The target was the toxin HicA from Candidatus Paceibacterota.

Target sequence: MTKRAKRVKKLSTSPENIRFEVLDAILLEHGFICRQPSSGSSHYIYYKKKKQITVPYKRPFIKEVYIKRVRELIEDEKK

Starting antibody Fv, with VH and VL each numbered sequentially: VH: EVKLLESGGGLVKPGGSLKLSCTASGIKIDDYEMSWVRQIPEKRLEWVASIFMADSTYYPDSVAGRFTISRDNVRNILYLQMSSLRSEDTALYYCARIFLETYWGQGTLVTVSS VL: DIVMTQAAFSNPVTLGTSASISCRSTKSLLRNNGNYFLYWYLQKPGQSPQLLIYQASIRASGVPNRFSSSGSGTDFTLRISRVEAEDVGVYYCAQNLQTQTTFGGGTKLEIK

This is the structural model for those sequences.
């Protein structure tokens, strides 16, 4: 299993332990474009074609609801 | 053959309101991040509003609370509602897509003067 | 917010020679995937801005290959080989890394 595939699998196996950097790498590798927050915001906006997700930055782990949404977005691409 | 056509500019007094429209053809504006960018003649460009596909909106501090970007997806029209206008808001206002492929309208002039 | 800085004027150039226009940002425009979120526009007299270069190095459709861009992190250069009369105008850089897009002040290309 590739390093990329191992990262994606974490979205299902360890959704409560996903750091922002891991989620960011997954989205970028799947072709999402990211706009970073400006001052006073914690929101990273990811989009690809008509798909969009806004992820509030949080440490040490991103809230699970956003992990589930990213997993769903990536699953829809597998066809 | 994307075309963006702005309208609704004009002369308005300080403290007044104005609503700009941008009619789009050749693209569906709900497919893209859409923006308003203004330019004082002979001066720099300044981004003033964006709306994303999920309808979240963003503004710089200079216009936050005074300007509202919105769109009518059925008519394919982008709007900028401006209120509490100041003389420093005097500019040519462009409707634009400014990320990845870019498209710009011709601009509509807003003059804020007593 | 990211400030984009350009000189207001280029060094004047003779038609057919090369020109360079510099742009600096207060923050690195590089993302994890190796992309730079720098855009170059030309605004010809009386016209709206037109895209020349996006993501720091990719020419927009229909832009001649005598336009090129290079740079790293915070320092970027637009180069125009064999400058033509039609290249007269103001060149803007912009960052699209953040949700708040910011533009440089513009550099006017002057021909001797």
């Amino acid at each position: 299993m590739t390093k990329r595939a191992k990262r994606v699998k974490k979205l299902s196996t360890s959704p409560e332990n996903i750091r922002f950097e891991v989620l960011d790498a997954i989205l970028l590798e799947h072709g999402f474009i990211c706009r970073q927050p400006s001052s006073g915001s914690s929101h990273y906006i990811y989009y690809k074609k008509k798909k969009q997700i806004t992820v509030p930055y949080k440490r040490p782990f991103i809230k699970e609801v956003y992990i589930k949404r990213v997993r769903e977005l990536i699953e829809d691409e597998k066809k | 053959e994307v075309k963006l056509l702005e309208s609704g500019g004009g002369l308005v007094k300080p403290g007044g309101s104005l609503k700009l429209s941008c009619t789009a053809s050749g693209i569906k504006i709900d497919d893209y991040e859409m923006s308003w960018v203004r330019q004082i003649p002979e001066k720099r460009l300044e981004w003033v509003a964006s709306i994303f596909m999920a309808d979240s909106t963003y503004y710089p501090d200079s216009v936050a609370g005074r300007f509202t970007i919105s769109r009518d997806n059925v008519r394919n029209i982008l709007y900028l509602q401006m209120s509490s206008l100041r003389s420093e808001d005097t500019a040519l206002y462009y409707c634009a897509r400014i990320f990845l492929e870019t498209y710009w309208g011709q601009g509509t002039l807003v003059t804020v003067s007593s | 917010d990211i400030v984009m800085t350009q000189a207001a004027f280029s060094n004047p150039v003779t038609l057919g020679t090369s020109a360079s226009i510099s742009c600096r940002s207060t923050k690195s425009l590089l993302r994890n995937n190796g992309n730079y979120f720098l855009y170059w526009y030309l605004q010809k007299p009386g016209q709206s801005p037109q895209l020349l270069i996006y993501q720091a190095s990719i020419r927009a459709s229909g832009v001649p290959n005598r336009f090129s861009s290079s740079g790293s992190g915070t320092d970027f250069t637009l180069r125009i080989s064999r400058v033509e009369a039609e290249d007269v105008g103001v060149y803007y850089c912009a960052q699209n890394l953040q949700t708040q897009t910011t533009f440089g002040g513009g550099t006017k290309l002057e021909i001797k």

All structures, and all verdicts on whether an edit helped or hurt binding, came from computation rather than measurement.

## Variant 1

The edits were VH Glu33Leu, Ala54Asn and Leu100His. Glu33 had formed a salt bridge with target Arg35, the Ala54 backbone had hydrogen-bonded to target Gln52, and Leu100 had rested against target Ile33. The variant ranked far lower than the starting design, the first baseline. No reliable binding mode emerged. Removing arginine's charge partner was a plausible cause, though the edits could not be separated.

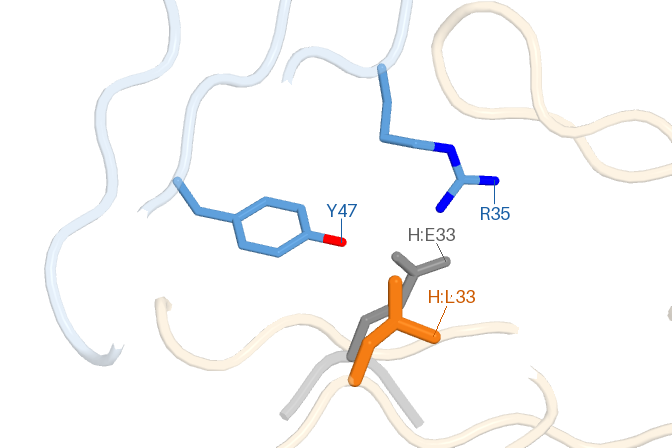
VH Glu33Leu near target Arg35 and Tyr47, overlaid on the baseline pose, with the old side chain gray, the new one orange and target residues blue. Here and below, any dashes link polar atoms that lie close in one sampled model; a bond that most other predictions lack is treated as absent in the text.

## Variant 2

VH Ala54Ile and Phe99Trp were combined with VL Asn96Asp. Phe99 had lain against target Ile33 and Arg35, while the backbones of Ala54 and Asn96 had bonded to target Gln52 and Arg35, respectively. This was a much poorer predicted binder, and the model could not place it with confidence. The larger tryptophan may have crowded the Arg35 site, but no contacts were available to check this.

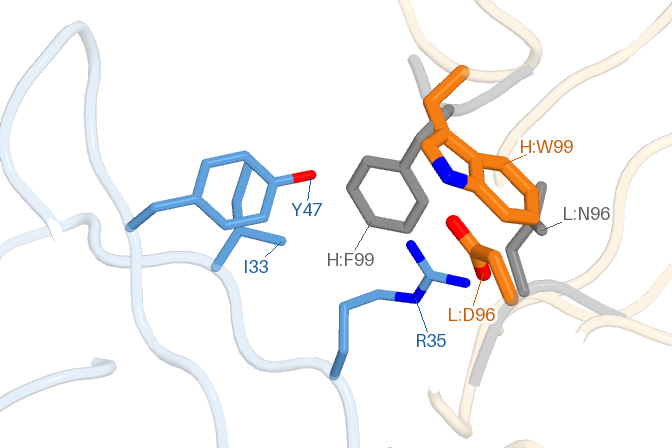
VH Phe99Trp and VL Asn96Asp on the baseline pose, with target Ile33, Arg35 and Tyr47.

## Variant 3

VH Phe52Gln accompanied VL Asn33Trp and Asn96Arg. Phe52 had covered target Arg35, Ile45 and Tyr47, Asn33 had grazed target Leu28, and Asn96 had bonded to Arg35 through its backbone. The variant ranked lower. Its position on HicA was uncertain. Losing an aromatic ring and bringing a positive charge near target Arg35 were both possible liabilities.

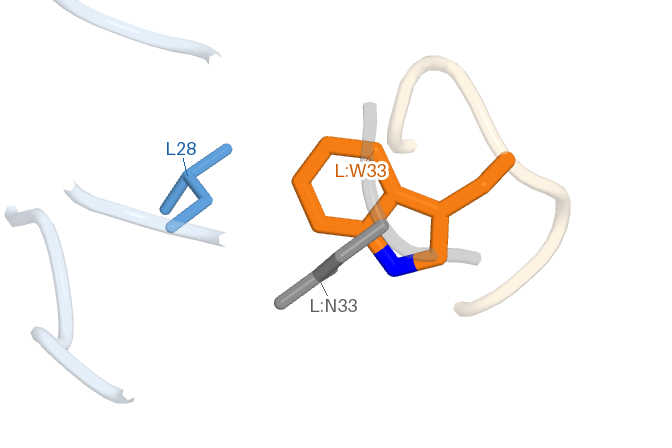
VL Asn33Trp on the baseline pose, with target Leu28.

## Variant 4

VH Glu33Leu was tested alone, replacing the salt-bridge partner of target Arg35. By the model, the variant was far less likely to bind. Again no dependable pose was found. Leucine cannot offset a positive charge or accept hydrogen bonds with its side chain, so the ion pair was probably an anchor. This edit could have accounted for variant 1 by itself.

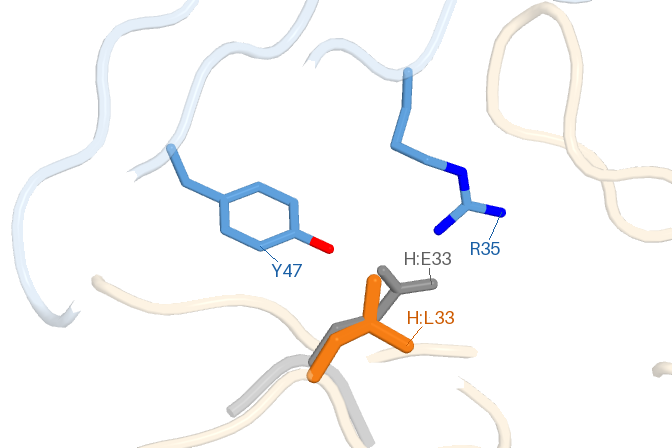
VH Glu33Leu on the baseline pose, with target Arg35 and Tyr47.

## Variant 5

The sole edit was VH Ala54Asn, in CDR-H2, where the backbone had bonded to target Gln52. It was predicted to boost binding and became the baseline. Asn54 only brushed target Gln52 and Thr54, but VH Met53 now leaned on Gln52 and VL Arg31 bonded to target Gln36. VL Phe37 also reached target Ile33 as VH Phe99 left it. The benefit may have come from resettling the loops rather than from asparagine's own contacts.

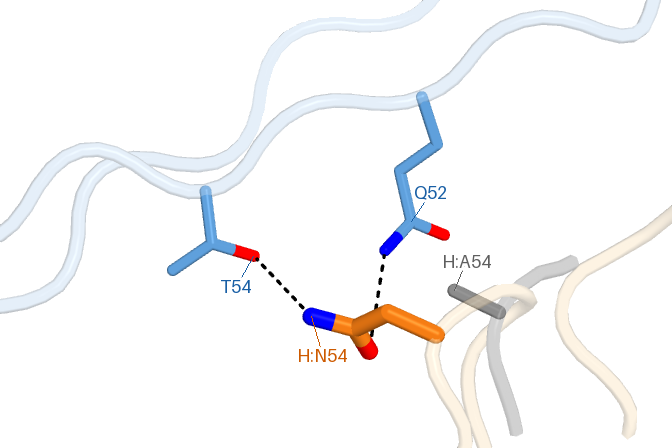
VH Ala54Asn with target Gln52 and Thr54.

## Variant 6

VH Asp31Leu replaced a CDR-H1 residue that had lain against target Lys50 and formed a salt bridge with it. The edit was predicted to destabilize the complex severely. Leu31 still touched the lysine but could not pair with its charge. Nonpolar contact was apparently no substitute for an acid at this target loop.

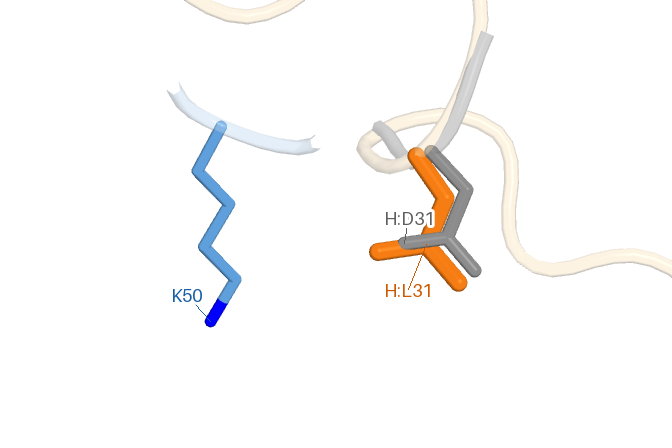
VH Asp31Leu with target Lys50, the baseline overlaid on the new pose.

## Variant 7

VH Leu100His was joined by VL Asn96Phe and Gln100Lys. Leu100 had skimmed target Ile33, Asn96 had bonded to target Arg35 through backbone and side chain, and Gln100 had lightly touched target Arg35 and Ser38. The combination ranked lower. His100 stayed marginal, Phe96 kept only the backbone bond, and Lys100 made no lasting contact. VH Phe99 also left Arg35, so a looser hold on that arginine may have contributed.

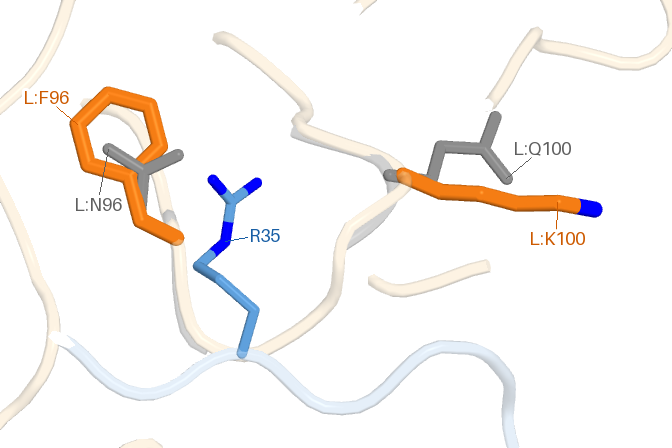
VL Asn96Phe and Gln100Lys with target Arg35, the baseline overlaid on the new pose.

## Variant 8

This variant carried VH Phe52Gly and Phe99Leu with VL Asn32Val. Phe52 had contacted target Ile45, Tyr47 and Gln52, Phe99 had met target Arg35 and Tyr47, and Asn32 had hydrogen-bonded to target Asp24. Predicted binding was greatly diminished. The antibody shifted, leaving Gly52 out of contact and Leu99 against target Ile33. Val32 settled among target Phe20, Tyr44 and Tyr57, with a backbone bond to Tyr44. These gains seemingly could not compensate for losing both rings around target Tyr47.

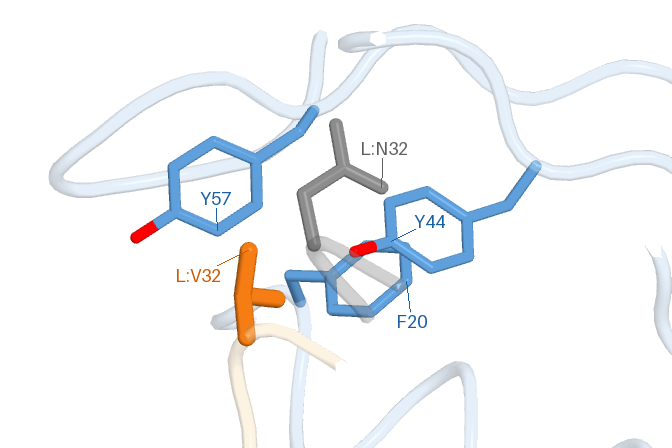
VL Asn32Val with target Phe20, Tyr44 and Tyr57, the baseline overlaid on the new pose.

## Variant 9

The edits were VH Glu33Thr and Phe52Met and VL Phe37Trp. Glu33 had paired with target Arg35 and bonded to target Tyr47, Phe52 had covered target Ile45, Tyr47 and Gln52, and Phe37 had touched target Ile33 and Cys34. The variant ranked far lower and yielded no trustworthy pose. Threonine is polar but short and uncharged, so the missing salt bridge was a likely contributor, as in variant 4.

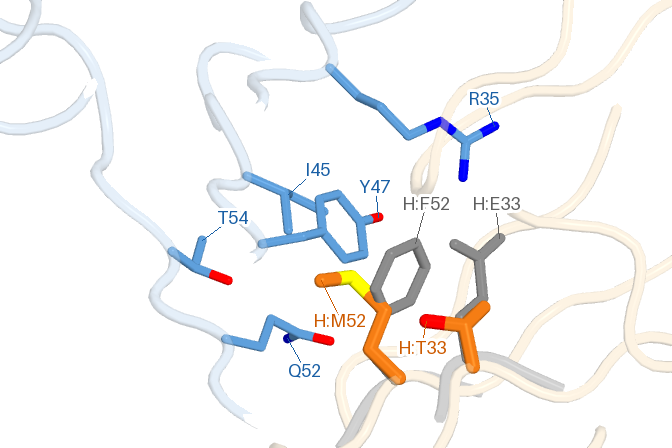
VH Phe52Met and Glu33Thr on the baseline pose, with target Arg35, Ile45, Tyr47, Gln52 and Thr54.

## Variant 10

VH received Asp31Trp, Phe52Gln and Phe99Asp. Asp31 had paired with target Lys50, Phe52 had covered target Ile45, Tyr47 and Gln52, and Phe99 had touched target Arg35 and Tyr47. The model judged binding much less likely and could not settle on an arrangement. Variant 6 suggested that losing Asp31 might suffice, leaving the other edits' effects unknown.

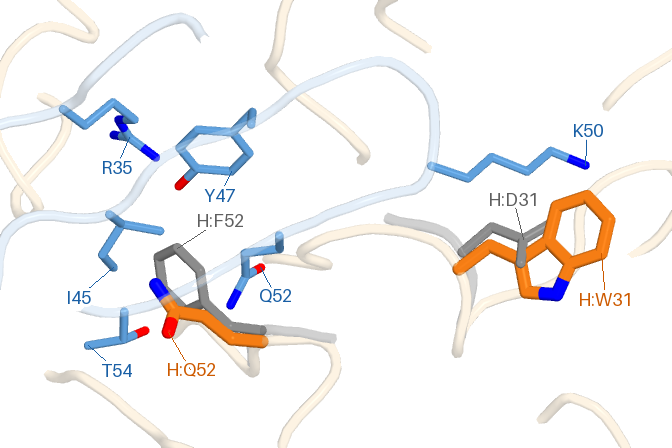
VH Phe52Gln and Asp31Trp on the baseline pose, with target Arg35, Ile45, Tyr47, Lys50, Gln52 and Thr54.

## Variant 11

VH Leu100His and VL Asn96Phe returned, now with VL Gly34Arg. Leu100 had grazed target Ile33, Asn96 had bonded to target Arg35, and Gly34 had made no stable contact. This better predicted binder became the baseline, carrying all three edits forward.

Arg34 formed a salt bridge with target Glu29, although it also approached the like-charged target Arg7. Phe96 kept the backbone bond and lay against Ile33 and Arg35, while His100 remained peripheral. Comparison with variant 7 suggested that adding Arg34, retaining VL Gln100, or both made the difference.

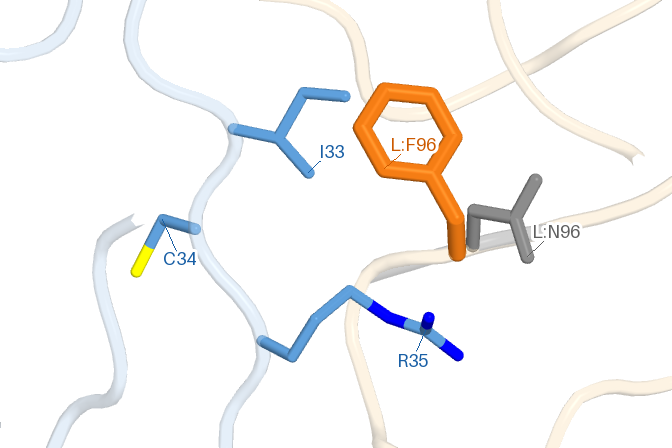
VL Asn96Phe with target Ile33, Cys34 and Arg35, the baseline overlaid on the new pose.

## Variant 12

CDR-H2 was altered by VH Phe52Leu, Met53Tyr and Asn54Thr. Phe52 had covered target Arg35, Ile45 and Tyr47. Met53 had touched target Tyr47 and Gln52, with a backbone bond to the latter, and Asn54 had also met Gln52. The variant ranked far lower. With no credible pose, the cause remained open, but reshaping adjacent residues may have spoiled the loop's fit against the target strands.

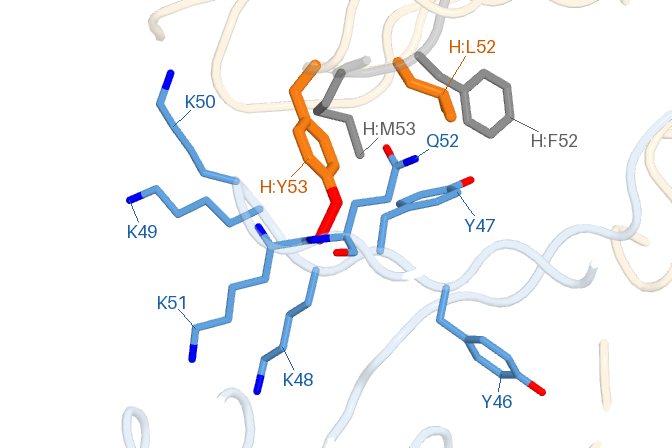
VH Met53Tyr and Phe52Leu with the target stretch from Tyr46 to Gln52.

## Variant 13

VH Phe99Asp was combined with VL Gln98Thr and Thr99Val. Phe99 had rested on target Arg35, and the Gln98 backbone had bonded to it. Thr99 had touched target Arg35 and Pro37 and shared a main-chain bond with target Gln36. Together the edits were predicted to stabilize the complex, and all entered the baseline.

Both backbone bonds survived. Thr98 added contact with target Ser38 and Ser39, and Val99 sat against Pro37, suggesting that compact branched residues suited this loop. Asp99 touched target Ile33, with no salt bridge to Arg35. VL Arg34 lost both its Glu29 pairing and its proximity to Arg7 on the target. No single edit could be credited.

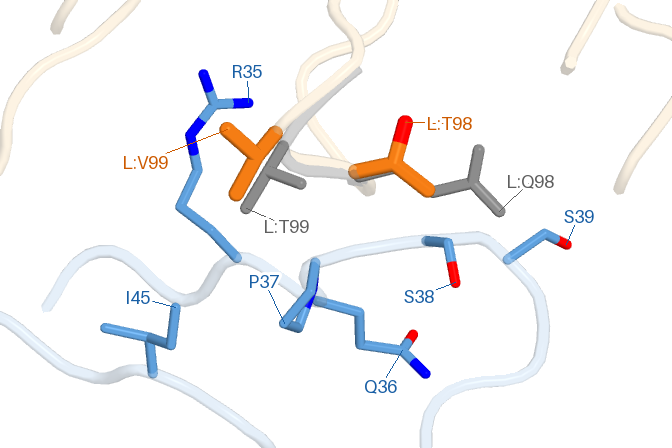
VL Thr99Val and Gln98Thr with target Arg35, Gln36, Pro37, Ser38, Ser39 and Ile45.

## Variant 14

VL Val99Leu lengthened a residue that had touched target Pro37 and bonded to the target Gln36 backbone. The edit was predicted to diminish binding. Leu99 kept both interactions and reached target Arg35, but VH Phe52 lost that arginine and VH Asn54 lost target Gln52. The extra bulk may have nudged CDR-H2 away.

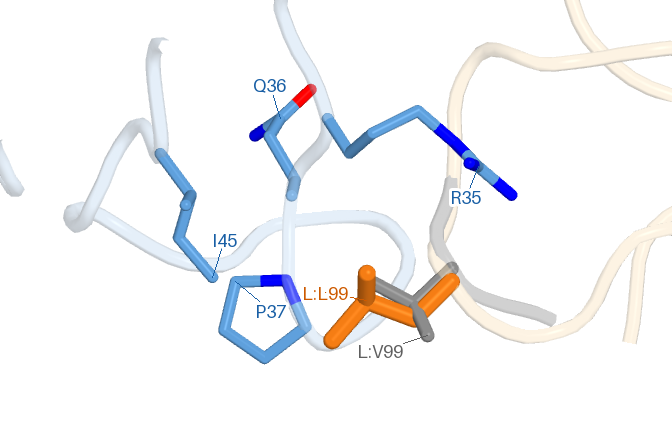
VL Val99Leu with target Arg35, Gln36, Pro37 and Ile45.

## Variant 15

VH Phe52Met came with VL Arg31Ile and Thr98Ile. Phe52 had spanned target Arg35, Ile45, Tyr47 and Gln52. Arg31 had paired with target Asp24 and touched target Tyr44, while Thr98 had met target Ser38 and Ser39 and bonded to Arg35. The result was a far poorer predicted binder. Ile98 preserved those contacts, but Met52 retained only Tyr47, Ile31 only Tyr44, and the CDR-H2 backbone bonds to Gln52 vanished. The lost ring and salt bridge were the likelier causes.

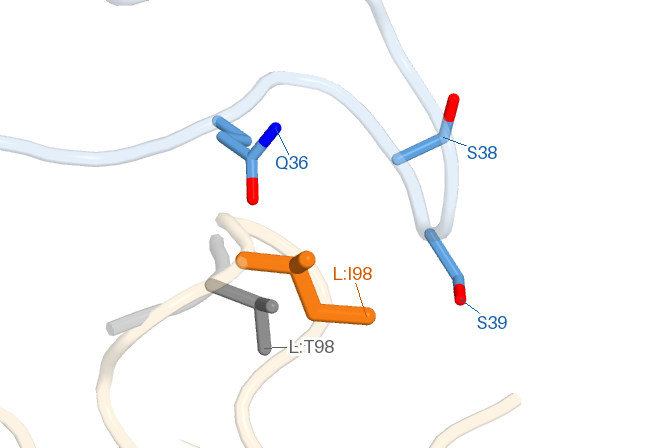
VL Thr98Ile with target Gln36, Ser38 and Ser39.

## Variant 16

The edits were VH Asn54Thr and VL Arg31Lys and Val99Trp. Asn54 had bonded to target Gln52, Arg31 had engaged target Asp24 and Tyr44, and Val99 had held target Gln36 and Pro37. This variant ranked lower. Lys31 kept the salt bridge and added target Phe20 and Cys34, but Thr54 only grazed Gln52. Trp99 reached target Arg35 and Ile45 while losing the Gln36 backbone bond, and VH Phe52 lost Ile45 and Gln52. As in variant 14, bulk at VL 99 may have displaced CDR-H2.

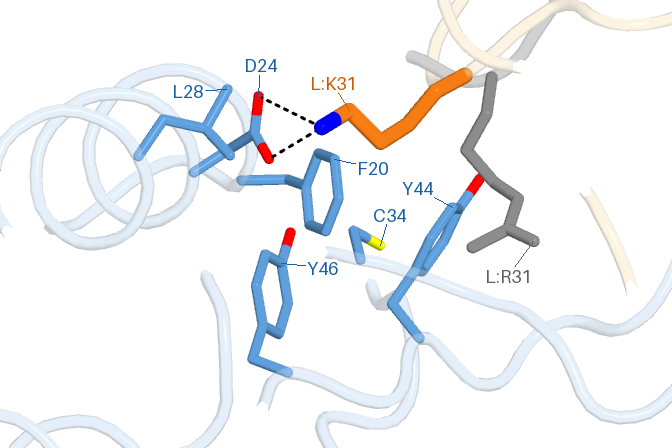
VL Arg31Lys with target Phe20, Asp24, Leu28, Cys34, Tyr44 and Tyr46, the baseline overlaid on the new pose.

## Variant 17

VH Phe52Ile was tested with VL Phe37Glu and Thr98Arg. Phe52 had spanned target Arg35, Ile45, Tyr47 and Gln52, Phe37 had touched target Cys34, and Thr98 had engaged target Arg35, Ser38 and Ser39. By the model, binding became far less likely. Arg98 kept the backbone bond to Arg35 and bonded to Ser39, but Ile52 merely brushed Gln52 and Glu37 found no steady partner. Losing both aromatic surfaces probably outweighed the new bond.

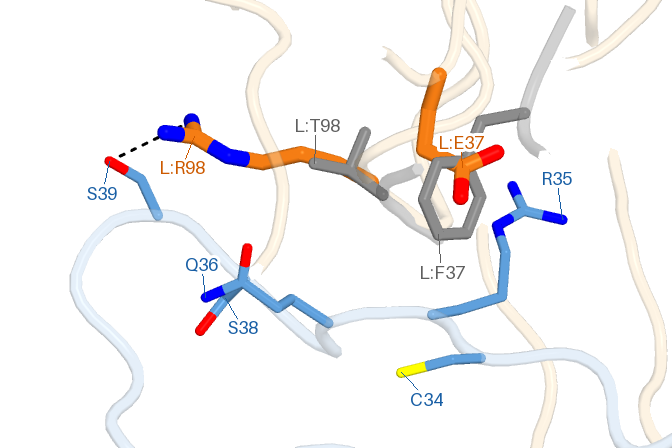
VL Thr98Arg and Phe37Glu with target Cys34, Arg35, Gln36, Ser38 and Ser39.

## Variant 18

VL Gln100Lys was made alone, at a residue that had lightly touched target Pro37 and Ser38. Predicted binding was essentially unchanged, and the baseline was kept. Lys100 only skimmed Pro37, consistent with a tolerant edge position. In hindsight, this hinted that Gly34Arg distinguished variant 11 from variant 7, though the background had since changed.

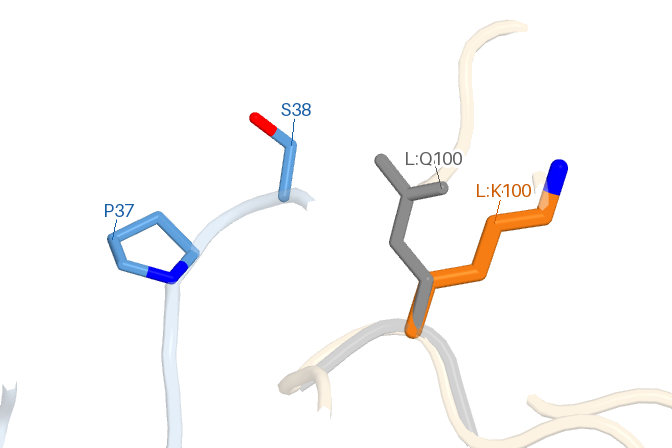
VL Gln100Lys with target Pro37 and Ser38.

## Final design and target preferences

Variant 13 was the best overall and ranked far higher than the start, with a moderately confident modelled interface. It carried VH Ala54Asn, Phe99Asp and Leu100His, and VL Gly34Arg, Asn96Phe, Gln98Thr and Thr99Val.

Final sequence: VH: EVKLLESGGGLVKPGGSLKLSCTASGIKIDDYEMSWVRQIPEKRLEWVASIFMNDSTYYPDSVAGRFTISRDNVRNILYLQMSSLRSEDTALYYCARIDHETYWGQGTLVTVSS VL: DIVMTQAAFSNPVTLGTSASISCRSTKSLLRNNRNYFLYWYLQKPGQSPQLLIYQASIRASGVPNRFSSSGSGTDFTLRISRVEAEDVGVYYCAQFLTVQTTFGGGTKLEIK

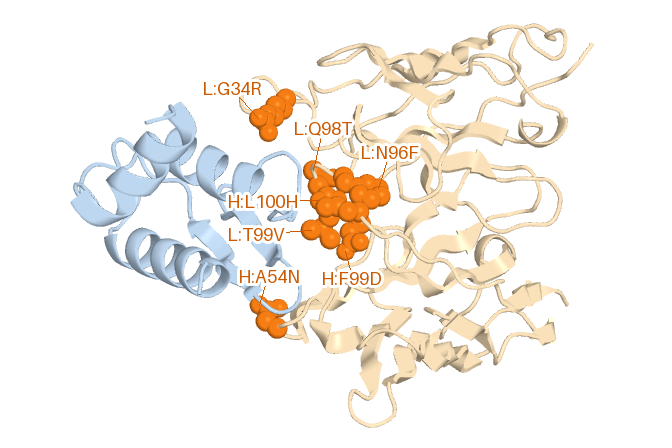
The final complex, with HicA pale blue, the antibody pale orange and side chains differing from the start as orange spheres.

The predictions most clearly favored acids at VH 33 and VH 31, facing target Arg35 and Lys50. They also favored asparagine over alanine at VH 54, beside target Gln52. Phenylalanine at VH 52 appeared to suit the surface of target Arg35, Ile45 and Tyr47: every variant replacing it ranked lower, though always with other edits present.

In VL, the predictions favored a CDR-L3 backbone bonded to target Arg35 and Gln36, with compact valine at position 99 against target Pro37. More tentatively, they supported a positive residue at VL 31 opposite target Asp24. VL Arg34 was a less certain asset, ending near the like-charged target Arg4, and VL 100 tolerated lysine. The changes to avoid, by the model, were removing either VH acid, giving up the VH 52 ring and enlarging VL 99.